# Fitting a minibinder to an isochorismatase-like protein

The binder covers a surface made of strands, their neighbouring loops and a helix on an isochorismatase-like domain-containing protein from Nocardioidaceae. Charged and nonpolar side chains lie side by side there.

Target sequence: MTYAVQALLIVDMQVDYFNDSELERCRDDLVAACNTLAARASAAGALVIEVRTEHTRDRSTWALNMRDDDSGMVIEGTTGAEPVAGLHTDEAITVIKTRDSAFFRTELEDLLAAHGIETIALTGVSTESCIATTAADPYARDLRVVLVDEAVASVDPGLNRRTQEQLEKQYRQPTVRLDDVTFTAPGEQLTA

Starting minibinder, 86 residues: MRRRRRRRRIKRLRKNIRKTLRNLAAGARAGKLVYPDDEVKRKAKKVLKKMSDEEVDEAAEEFVRELVKRGEVKLSIRALFKFIAR

The two are predicted to dock like this:
Amino acid sequence: MTYAVQALLIVDMQVDYFNDSELERCRDDLVAACNTLAARASAAGALVIEVRTEHTRDRSTWALNMRDDDSGMVIEGTTGAEPVAGLHTDEAITVIKTRDSAFFRTELEDLLAAHGIETIALTGVSTESCIATTAADPYARDLRVVLVDEAVASVDPGLNRRTQEQLEKQYRQPTVRLDDVTFTAPGEQLTA
Amino acid sequence: MRRRRRRRRIKRLRKNIRKTLRNLAAGARAGKLVYPDDEVKRKAKKVLKKMSDEEVDEAAEEFVRELVKRGEVKLSIRALFKFIAR
Repeated sequence: MTYAVQALLIVDMQVDYFNDSELERCRDDLVAACNTLAARASAAGALVIEVRTEHTRDRSTWALNMRDDDSGMVIEGTTGAEPVAGLHTDEAITVIKTRDSAFFRTELEDLLAAHGIETIALTGVSTESCIATTAADPYARDLRVVLVDEAVASVDPGLNRRTQEQLEKQYRQPTVRLDDVTFTAPGEQLTA
Repeated sequence: MRRRRRRRRIKRLRKNIRKTLRNLAAGARAGKLVYPDDEVKRKAKKVLKKMSDEEVDEAAEEFVRELVKRGEVKLSIRALFKFIAR
């Protein structure tokens, strides 16, 4: 089965999320999968959007867990906030977020709406947090989402699978194989 | 530190605006854009459909200069449409 999408989101592929983490083991494979998808998207005229979390040094953007722990990560301007080595971002529009959902107080919704985008592919980390919330958020906006199996990851494989199952069952947001994803230019009719 | 952070934000803003405007121009030529309102549609559609790549780059740079002058570091899609429509 082939899944046609109009935009690719690459979420939180940043140094701090991989360093000193079990995610380090899958980093190179994730990067290769994201780069493959980005090249396909670009060749088809689909949007490529790189979403990064960046928090301010002055703590004004910090979420509750960071404030409670008095410990920040992905701080703007630090190496930890940079994309991981080898990730191709030159063709991407970069959207900066400060919460798990890429839609929360960002330009993402307006950007997708301007192009009449109805279906997106999500990639990046982590499946149970930023990916899941970024998938669930647009459900209320009638946006369709697919996750790409080779291009999402969690430190906990069991949690990864359970999250994918929940998104599919509750929101009809399937996890699909990389080879089954095709891209179309914004505004083209999707064939289901 | 503050100066380097500002320069990095401006560089990212410039890239995003150029890429976004190129995509909007292509979408307008294909008849596929969704405009924020009818007034913007009337004005911006005509301009976007006929922009050359050079004109896109020039307009993007002008918009960047306007945002930097205002101290803005974030792309607003609505503001970009209004800029094109003026």

All structures and outcomes here come from a predictive model, and real binding may differ. Each round applies one or more swaps to the incumbent, the best binder so far.

## The long first helix and the binder's other footholds

Problem 1. What does K19W, in the binder's first helix, do?

Solution. Predicted affinity decreases sharply. Lys19 lies against target Glu91 and Ile93, forming a salt bridge with the glutamate. Tryptophan keeps both neighbours but gives up the bridge, and its large, rigid ring may suit this spot poorly. The starting design stays.

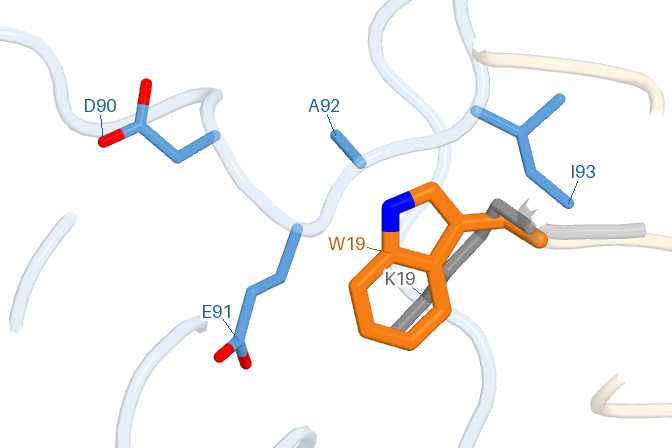
K19W beside target Glu91 and Ile93, with the old side chain gray, the new one orange and target residues blue. Here and below, any dashes link polar atoms that lie close in one sampled model; some don't hold up in repeat predictions, and the text doesn't count them.

Problem 2. How does R5V+L33F+K74R, spanning the first helix and two loops, fare?

Solution. It is predicted to bind far worse and is dropped. In a different pose, Val5 loses contact with target Glu76, while Phe33 only grazes target Asp110. Lys74 had hydrogen-bonded to the backbone of target Arg105, whereas Arg74 sits near the similarly charged target Arg52. No single swap can be blamed.

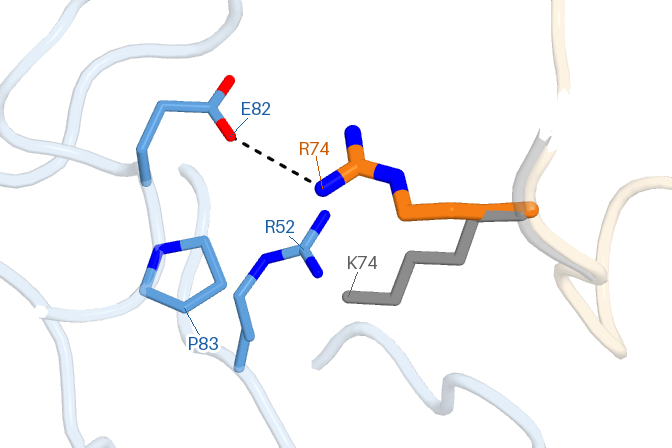
K74R near target Arg52, Glu82 and Pro83, with the old binder laid onto the new pose.

Problem 3. What follows from I77R in the fourth helix?

Solution. Predicted binding is greatly reduced. Ile77 rests against target Asp110 and Leu111, but with arginine the model cannot place the binder reliably. A charge may be costly on this partly nonpolar patch, so isoleucine stays.

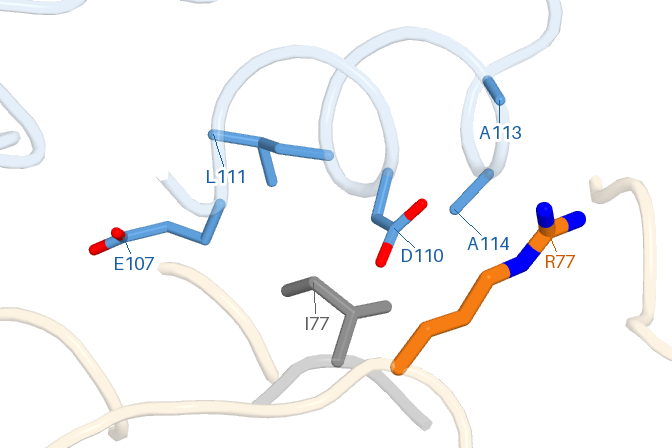
I77R laid onto the earlier pose, near target Asp110 and Leu111.

Problem 4. What happens with R5E, early in the first helix?

Solution. Predicted affinity increases, making this the incumbent. Arg5 sat close to target Arg57, and glutamate plausibly relieves that repulsion, although it brings its own charge against target Glu76. Elsewhere, binder Leu24 gains contact with target His115.

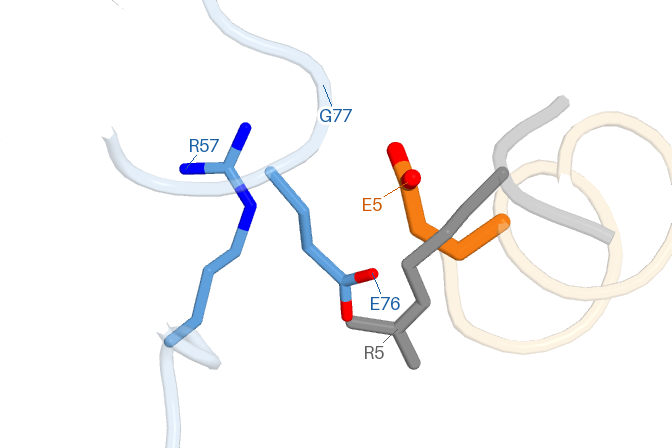
R5E beside target Arg57, Glu76 and Gly77.

## Along the target's strand and adjoining loops

Problem 5. How does K15I, midway along the first helix, compare?

Solution. The variant is predicted to bind much more weakly and is set aside. Lys15 donates hydrogen bonds to the backbone of target Thr89 and Ala92, which an isoleucine side chain cannot do. Ile15 finds no lasting partner, and the backbone bond between binder Val34 and target Ala114 also disappears.

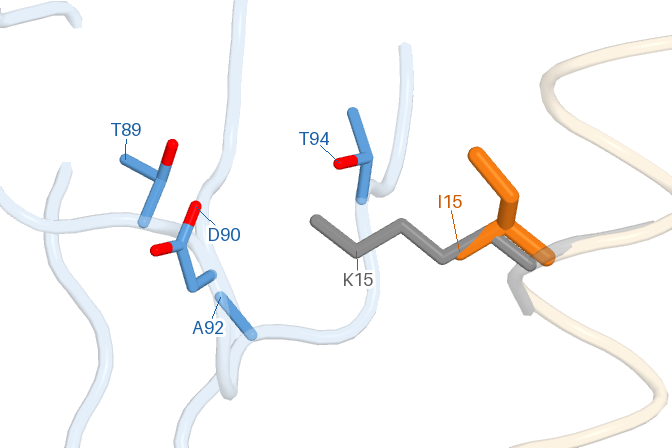
K15I near target Thr89, Asp90 and Ala92.

Problem 6. What is the effect of K19L+N23H+E58A, in the first and third helices?

Solution. Predicted binding is improved, and all three swaps carry forward. Leu19 gives up the salt bridge but lies across target Glu91, Ala92 and Ile93, suggesting that a compact nonpolar group fits here. His23 touches target Leu47 and His115, as Asn23 did, and position 58 has no stable target contact in either form. Credit belongs to the combination.

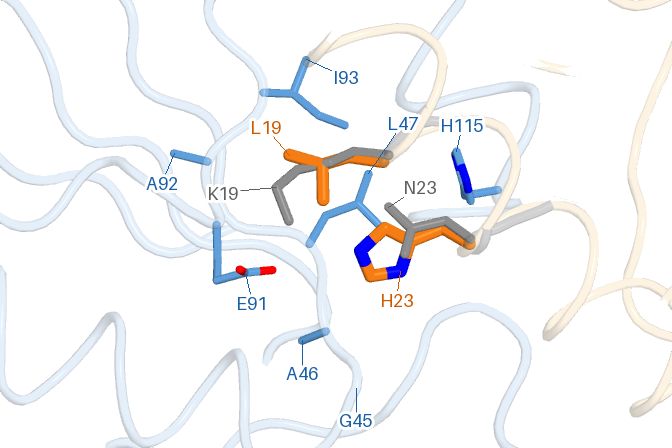
K19L+N23H near target Leu47, Glu91, Ala92, Ile93 and His115.

Problem 7. Where does R9N+I10L+L33V, in the first helix and following loop, lead?

Solution. Predicted binding is essentially unchanged, so the incumbent stays. Binder positions 8 and 9 lose salt bridges to target Glu76, and Arg12 loses its bridge to target Glu54. Position 10 remains unengaged, and position 33 still brushes target Ala114. The contacts do not explain why these losses cost so little.

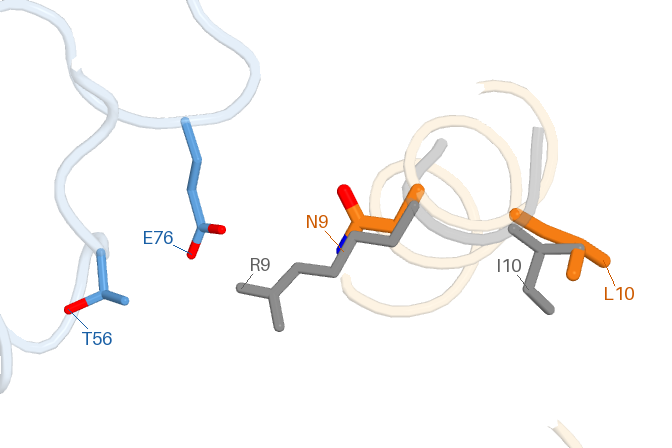
R9N+I10L with target Thr56 and Glu76.

## Both ends of the interface

Problem 8. What does T20S, in the first helix, change?

Solution. Predicted affinity stays about level, and Thr20 is retained. Threonine skims target Ile93, Leu111 and His115, while the smaller serine hydrogen-bonds to His115. Binder His23 also bonds to that histidine, and binder Lys74 pairs with target Glu107. Losing the backbone bond from binder Val34 to target Ala114 may offset these gains.

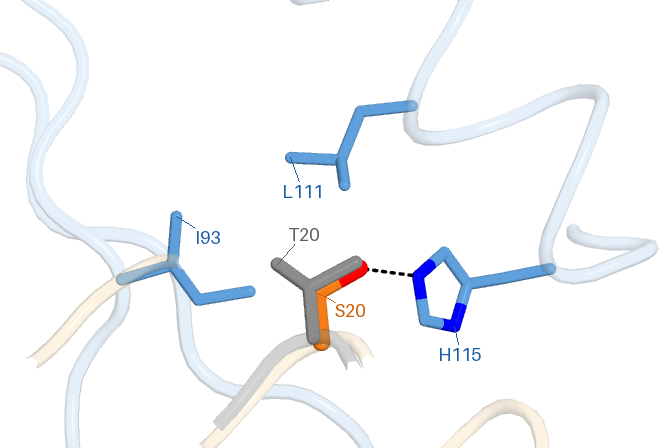
T20S among target Ile93, Leu111 and His115.

Problem 9. How does R9N behave alone?

Solution. It is predicted to bind about as well as the incumbent, which remains. Binder positions 8 and 9 again lose their bridges to target Glu76, and binder His23 loses contact with target His115. Surface salt bridges compete with water, which may be why these seem dispensable.

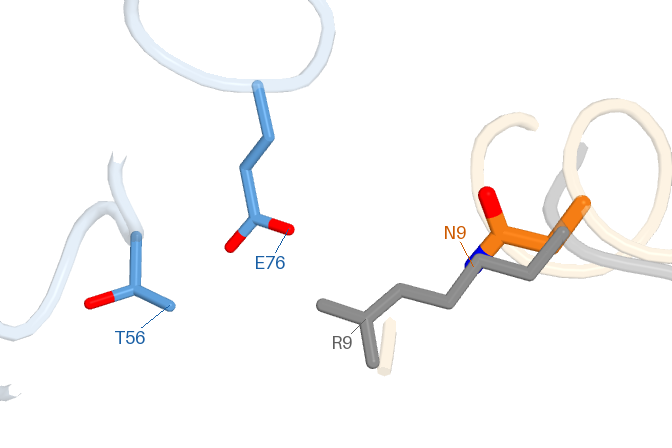
R9N near target Thr56 and Glu76.

Problem 10. What comes of R42I in the second helix?

Solution. This design is predicted to bind more tightly and becomes the incumbent. Neither residue has a steady target contact, so the effect is probably indirect, perhaps through the preceding loop. There, binder Lys32 reaches target Glu188 and binder Leu33 meets target His115, while Tyr35 replaces Val34 in hydrogen-bonding to the backbone of target Ala114.

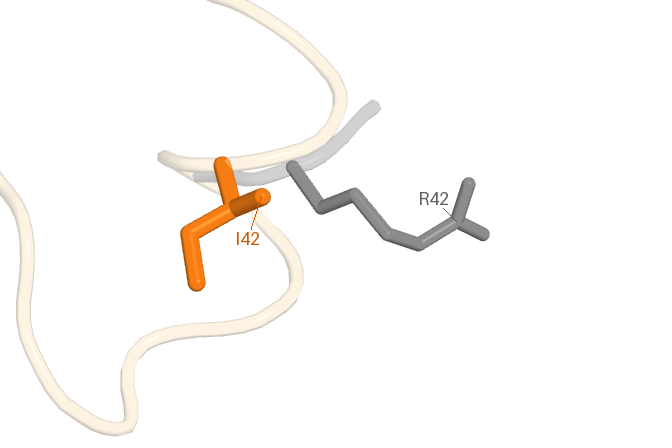
R42I, with no target residue close enough to draw.

## The first helix from side to side

Problem 11. How does the design respond to L19R?

Solution. Predicted affinity decreases steeply, so Leu19 stays. Leucine covers target Glu91, Ala92 and Ile93, whereas arginine bonds to the backbone of target Gly45 in a shifted pose. Binder Leu24 and Lys32 lose their respective contacts with target His115 and Glu188. Together with K19W, this suggests that position 19 has trouble accommodating very large side chains.

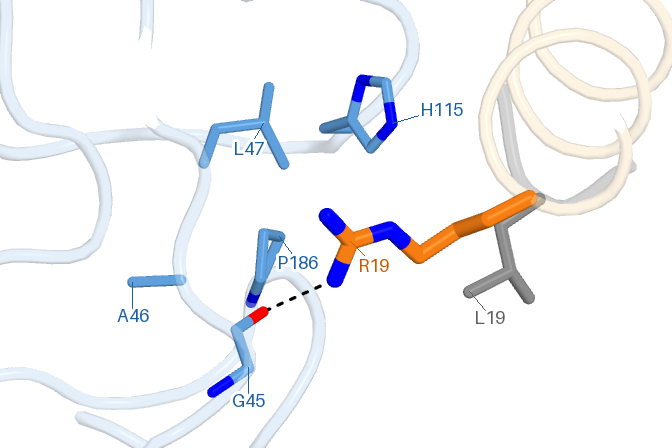
L19R near target Gly45, Ala46 and Leu47, with the old binder laid onto the new pose.

Problem 12. What does L24F, late in the first helix, bring?

Solution. The variant is predicted to bind worse and is not kept. Both side chains lean on target Ala114 and His115, so the contacts offer no clear reason. The rigid ring may simply fit less comfortably than leucine.

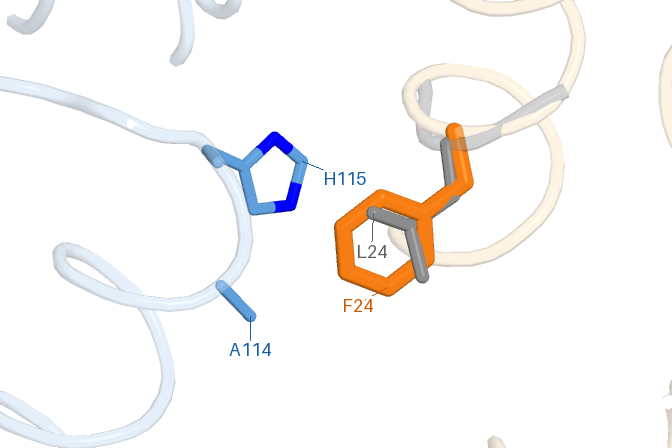
L24F beside target Ala114 and His115.

Problem 13. What is the result of K15R?

Solution. Predicted binding is strongly reduced, and lysine remains. Arginine preserves the charge, yet the bonds to the backbone of target Thr89 and Ala92 vanish and the binder sits differently. Since isoleucine also fares badly, the site seems to favor lysine's particular reach and small charged tip.

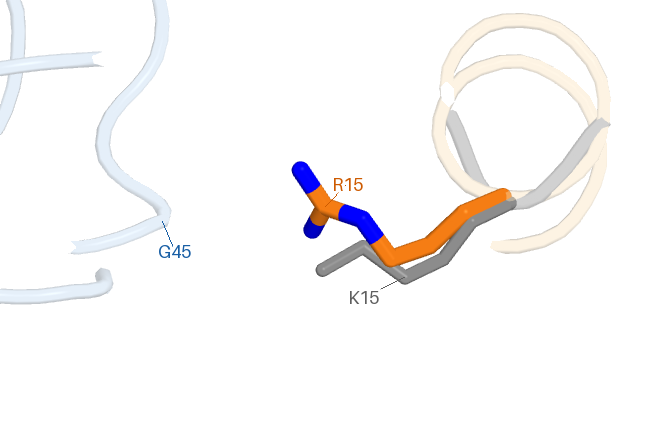
K15R with target Gly45, the old binder laid onto the new pose.

Problem 14. How does E5S turn out?

Solution. There is little change in predicted affinity, so Glu5 stays. In the incumbent it now forms a salt bridge with target Arg57 while lying against the negative target Glu76. Serine hydrogen-bonds to Glu76 instead, and binder Lys15 and Lys74 gain hydrogen bonds elsewhere. A negative charge appears optional here.

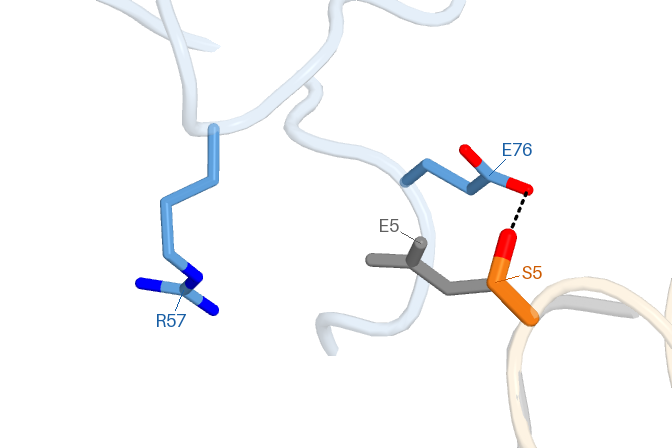
E5S with target Arg57 and Glu76.

## Between the target's strand and helix

Problem 15. What happens with N16Y in the first helix?

Solution. It is predicted to bind far more weakly and is discarded. Asn16 nestles against target Ile93 and Thr94 and hydrogen-bonds to the latter's backbone. Tyrosine touches target Ile93 and Glu107 but lacks that bond. Binder Glu5, Leu19 and Tyr35 also lose contacts, as though the ring pries at the wider interface.

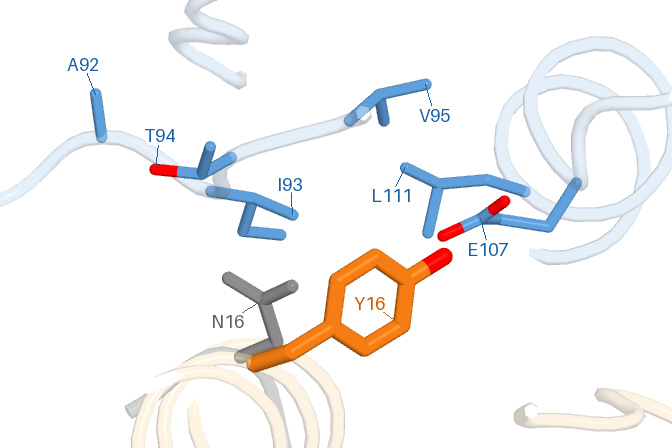
N16Y near target Ile93, Thr94 and Glu107.

Problem 16. How does R9Y+N16V+K32S, in the first helix and following loop, compare?

Solution. Predicted binding is severely reduced, leaving the incumbent in place. The original residues engage target Glu76, the strand at Thr94, and the loop at Gly187 and Glu188, respectively; the variant has no dependable placement. Valine's inability to make asparagine's hydrogen bond is a plausible cause, but this round does not isolate it.

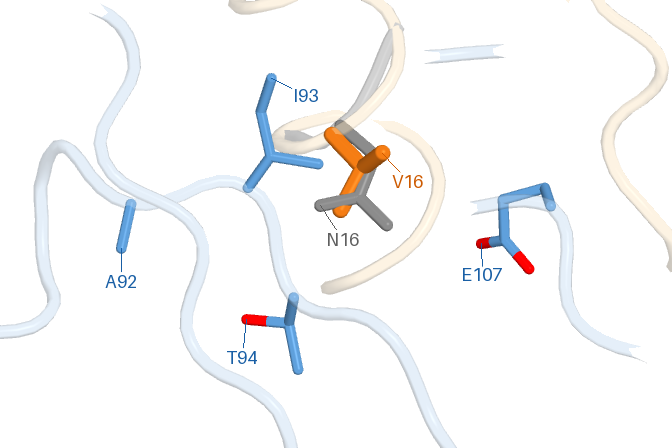
N16V near target Ile93 and Thr94, with the variant laid onto the earlier pose.

Problem 17. What does T20N do?

Solution. Predicted affinity decreases greatly, and Thr20 stays. Asparagine replaces threonine's light contacts with a hydrogen bond to target His115, but the binder adopts another pose. Serine bonds to the same residue without penalty, so asparagine's extra length or different geometry is the likelier difficulty.

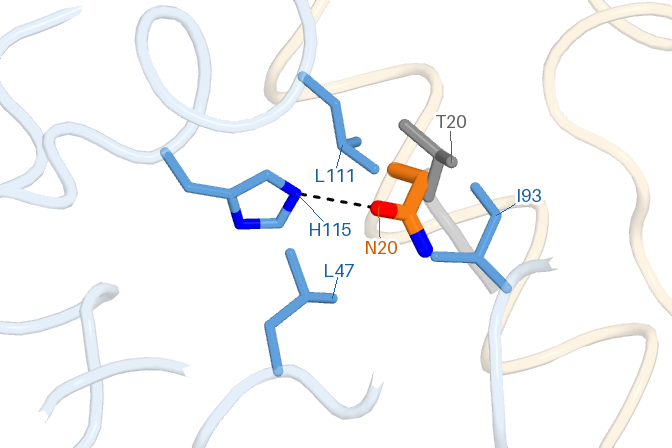
T20N among target Leu47, Ile93, Leu111 and His115.

Problem 18. How does I77Y, in the fourth helix, fare?

Solution. The design is predicted to bind more weakly, so Ile77 is kept. Tyrosine retains contact with target Asp110 and Leu111 and adds Glu107 and Ala114. Touching more residues need not mean fitting better: like arginine, it may be too large or polar for this patch.

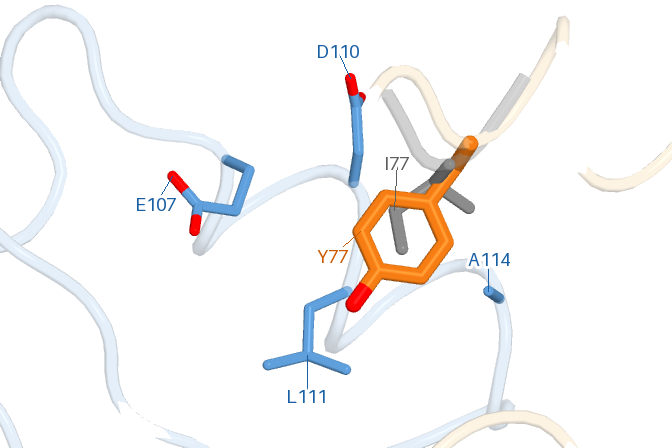
I77Y against target Glu107, Asp110, Leu111 and Ala114.

## The interface as a whole

The best design carries R5E+K19L+N23H+R42I+E58A. It is predicted to bind far better than the start, and its interface is modelled with confidence.

Final sequence: MRRRERRRRIKRLRKNIRLTLRHLAAGARAGKLVYPDDEVKIKAKKVLKKMSDEEVDAAAEEFVRELVKRGEVKLSIRALFKFIAR

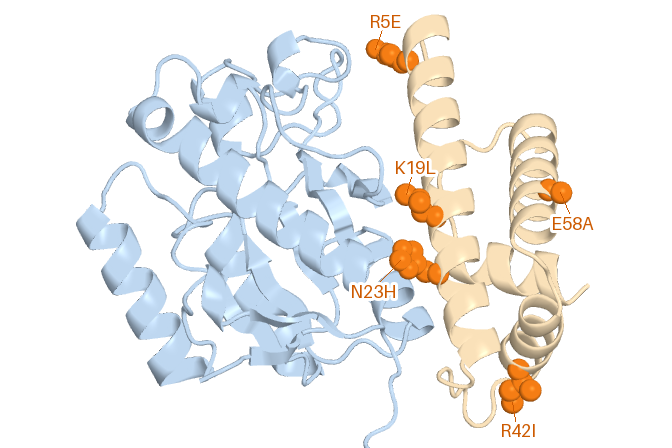
The final complex, with the target pale blue, the binder pale orange and side chains that differ from the start as orange spheres.

The predictions favor a first helix that grips the target's backbone with precisely sized polar groups: Lys15 for target Thr89 and Ala92, and Asn16 for target Thr94. Beside these, they favor medium-sized aliphatic residues, with Leu19 by target Ile93, Leu24 by target Ala114 and His115, and Ile77 by target Leu111. Binder position 20 does best when small, as threonine or serine.

At the edge near target Arg57, glutamate or serine is preferred to arginine at binder position 5, while the salt bridges from binder Arg8 and Arg9 appear expendable. Isoleucine at binder position 42 seems to help indirectly. The changes to avoid, on these predictions, are those that remove the backbone hydrogen bonds made by binder positions 15 and 16 or put bulkier side chains at 19, 20, 24 and 77.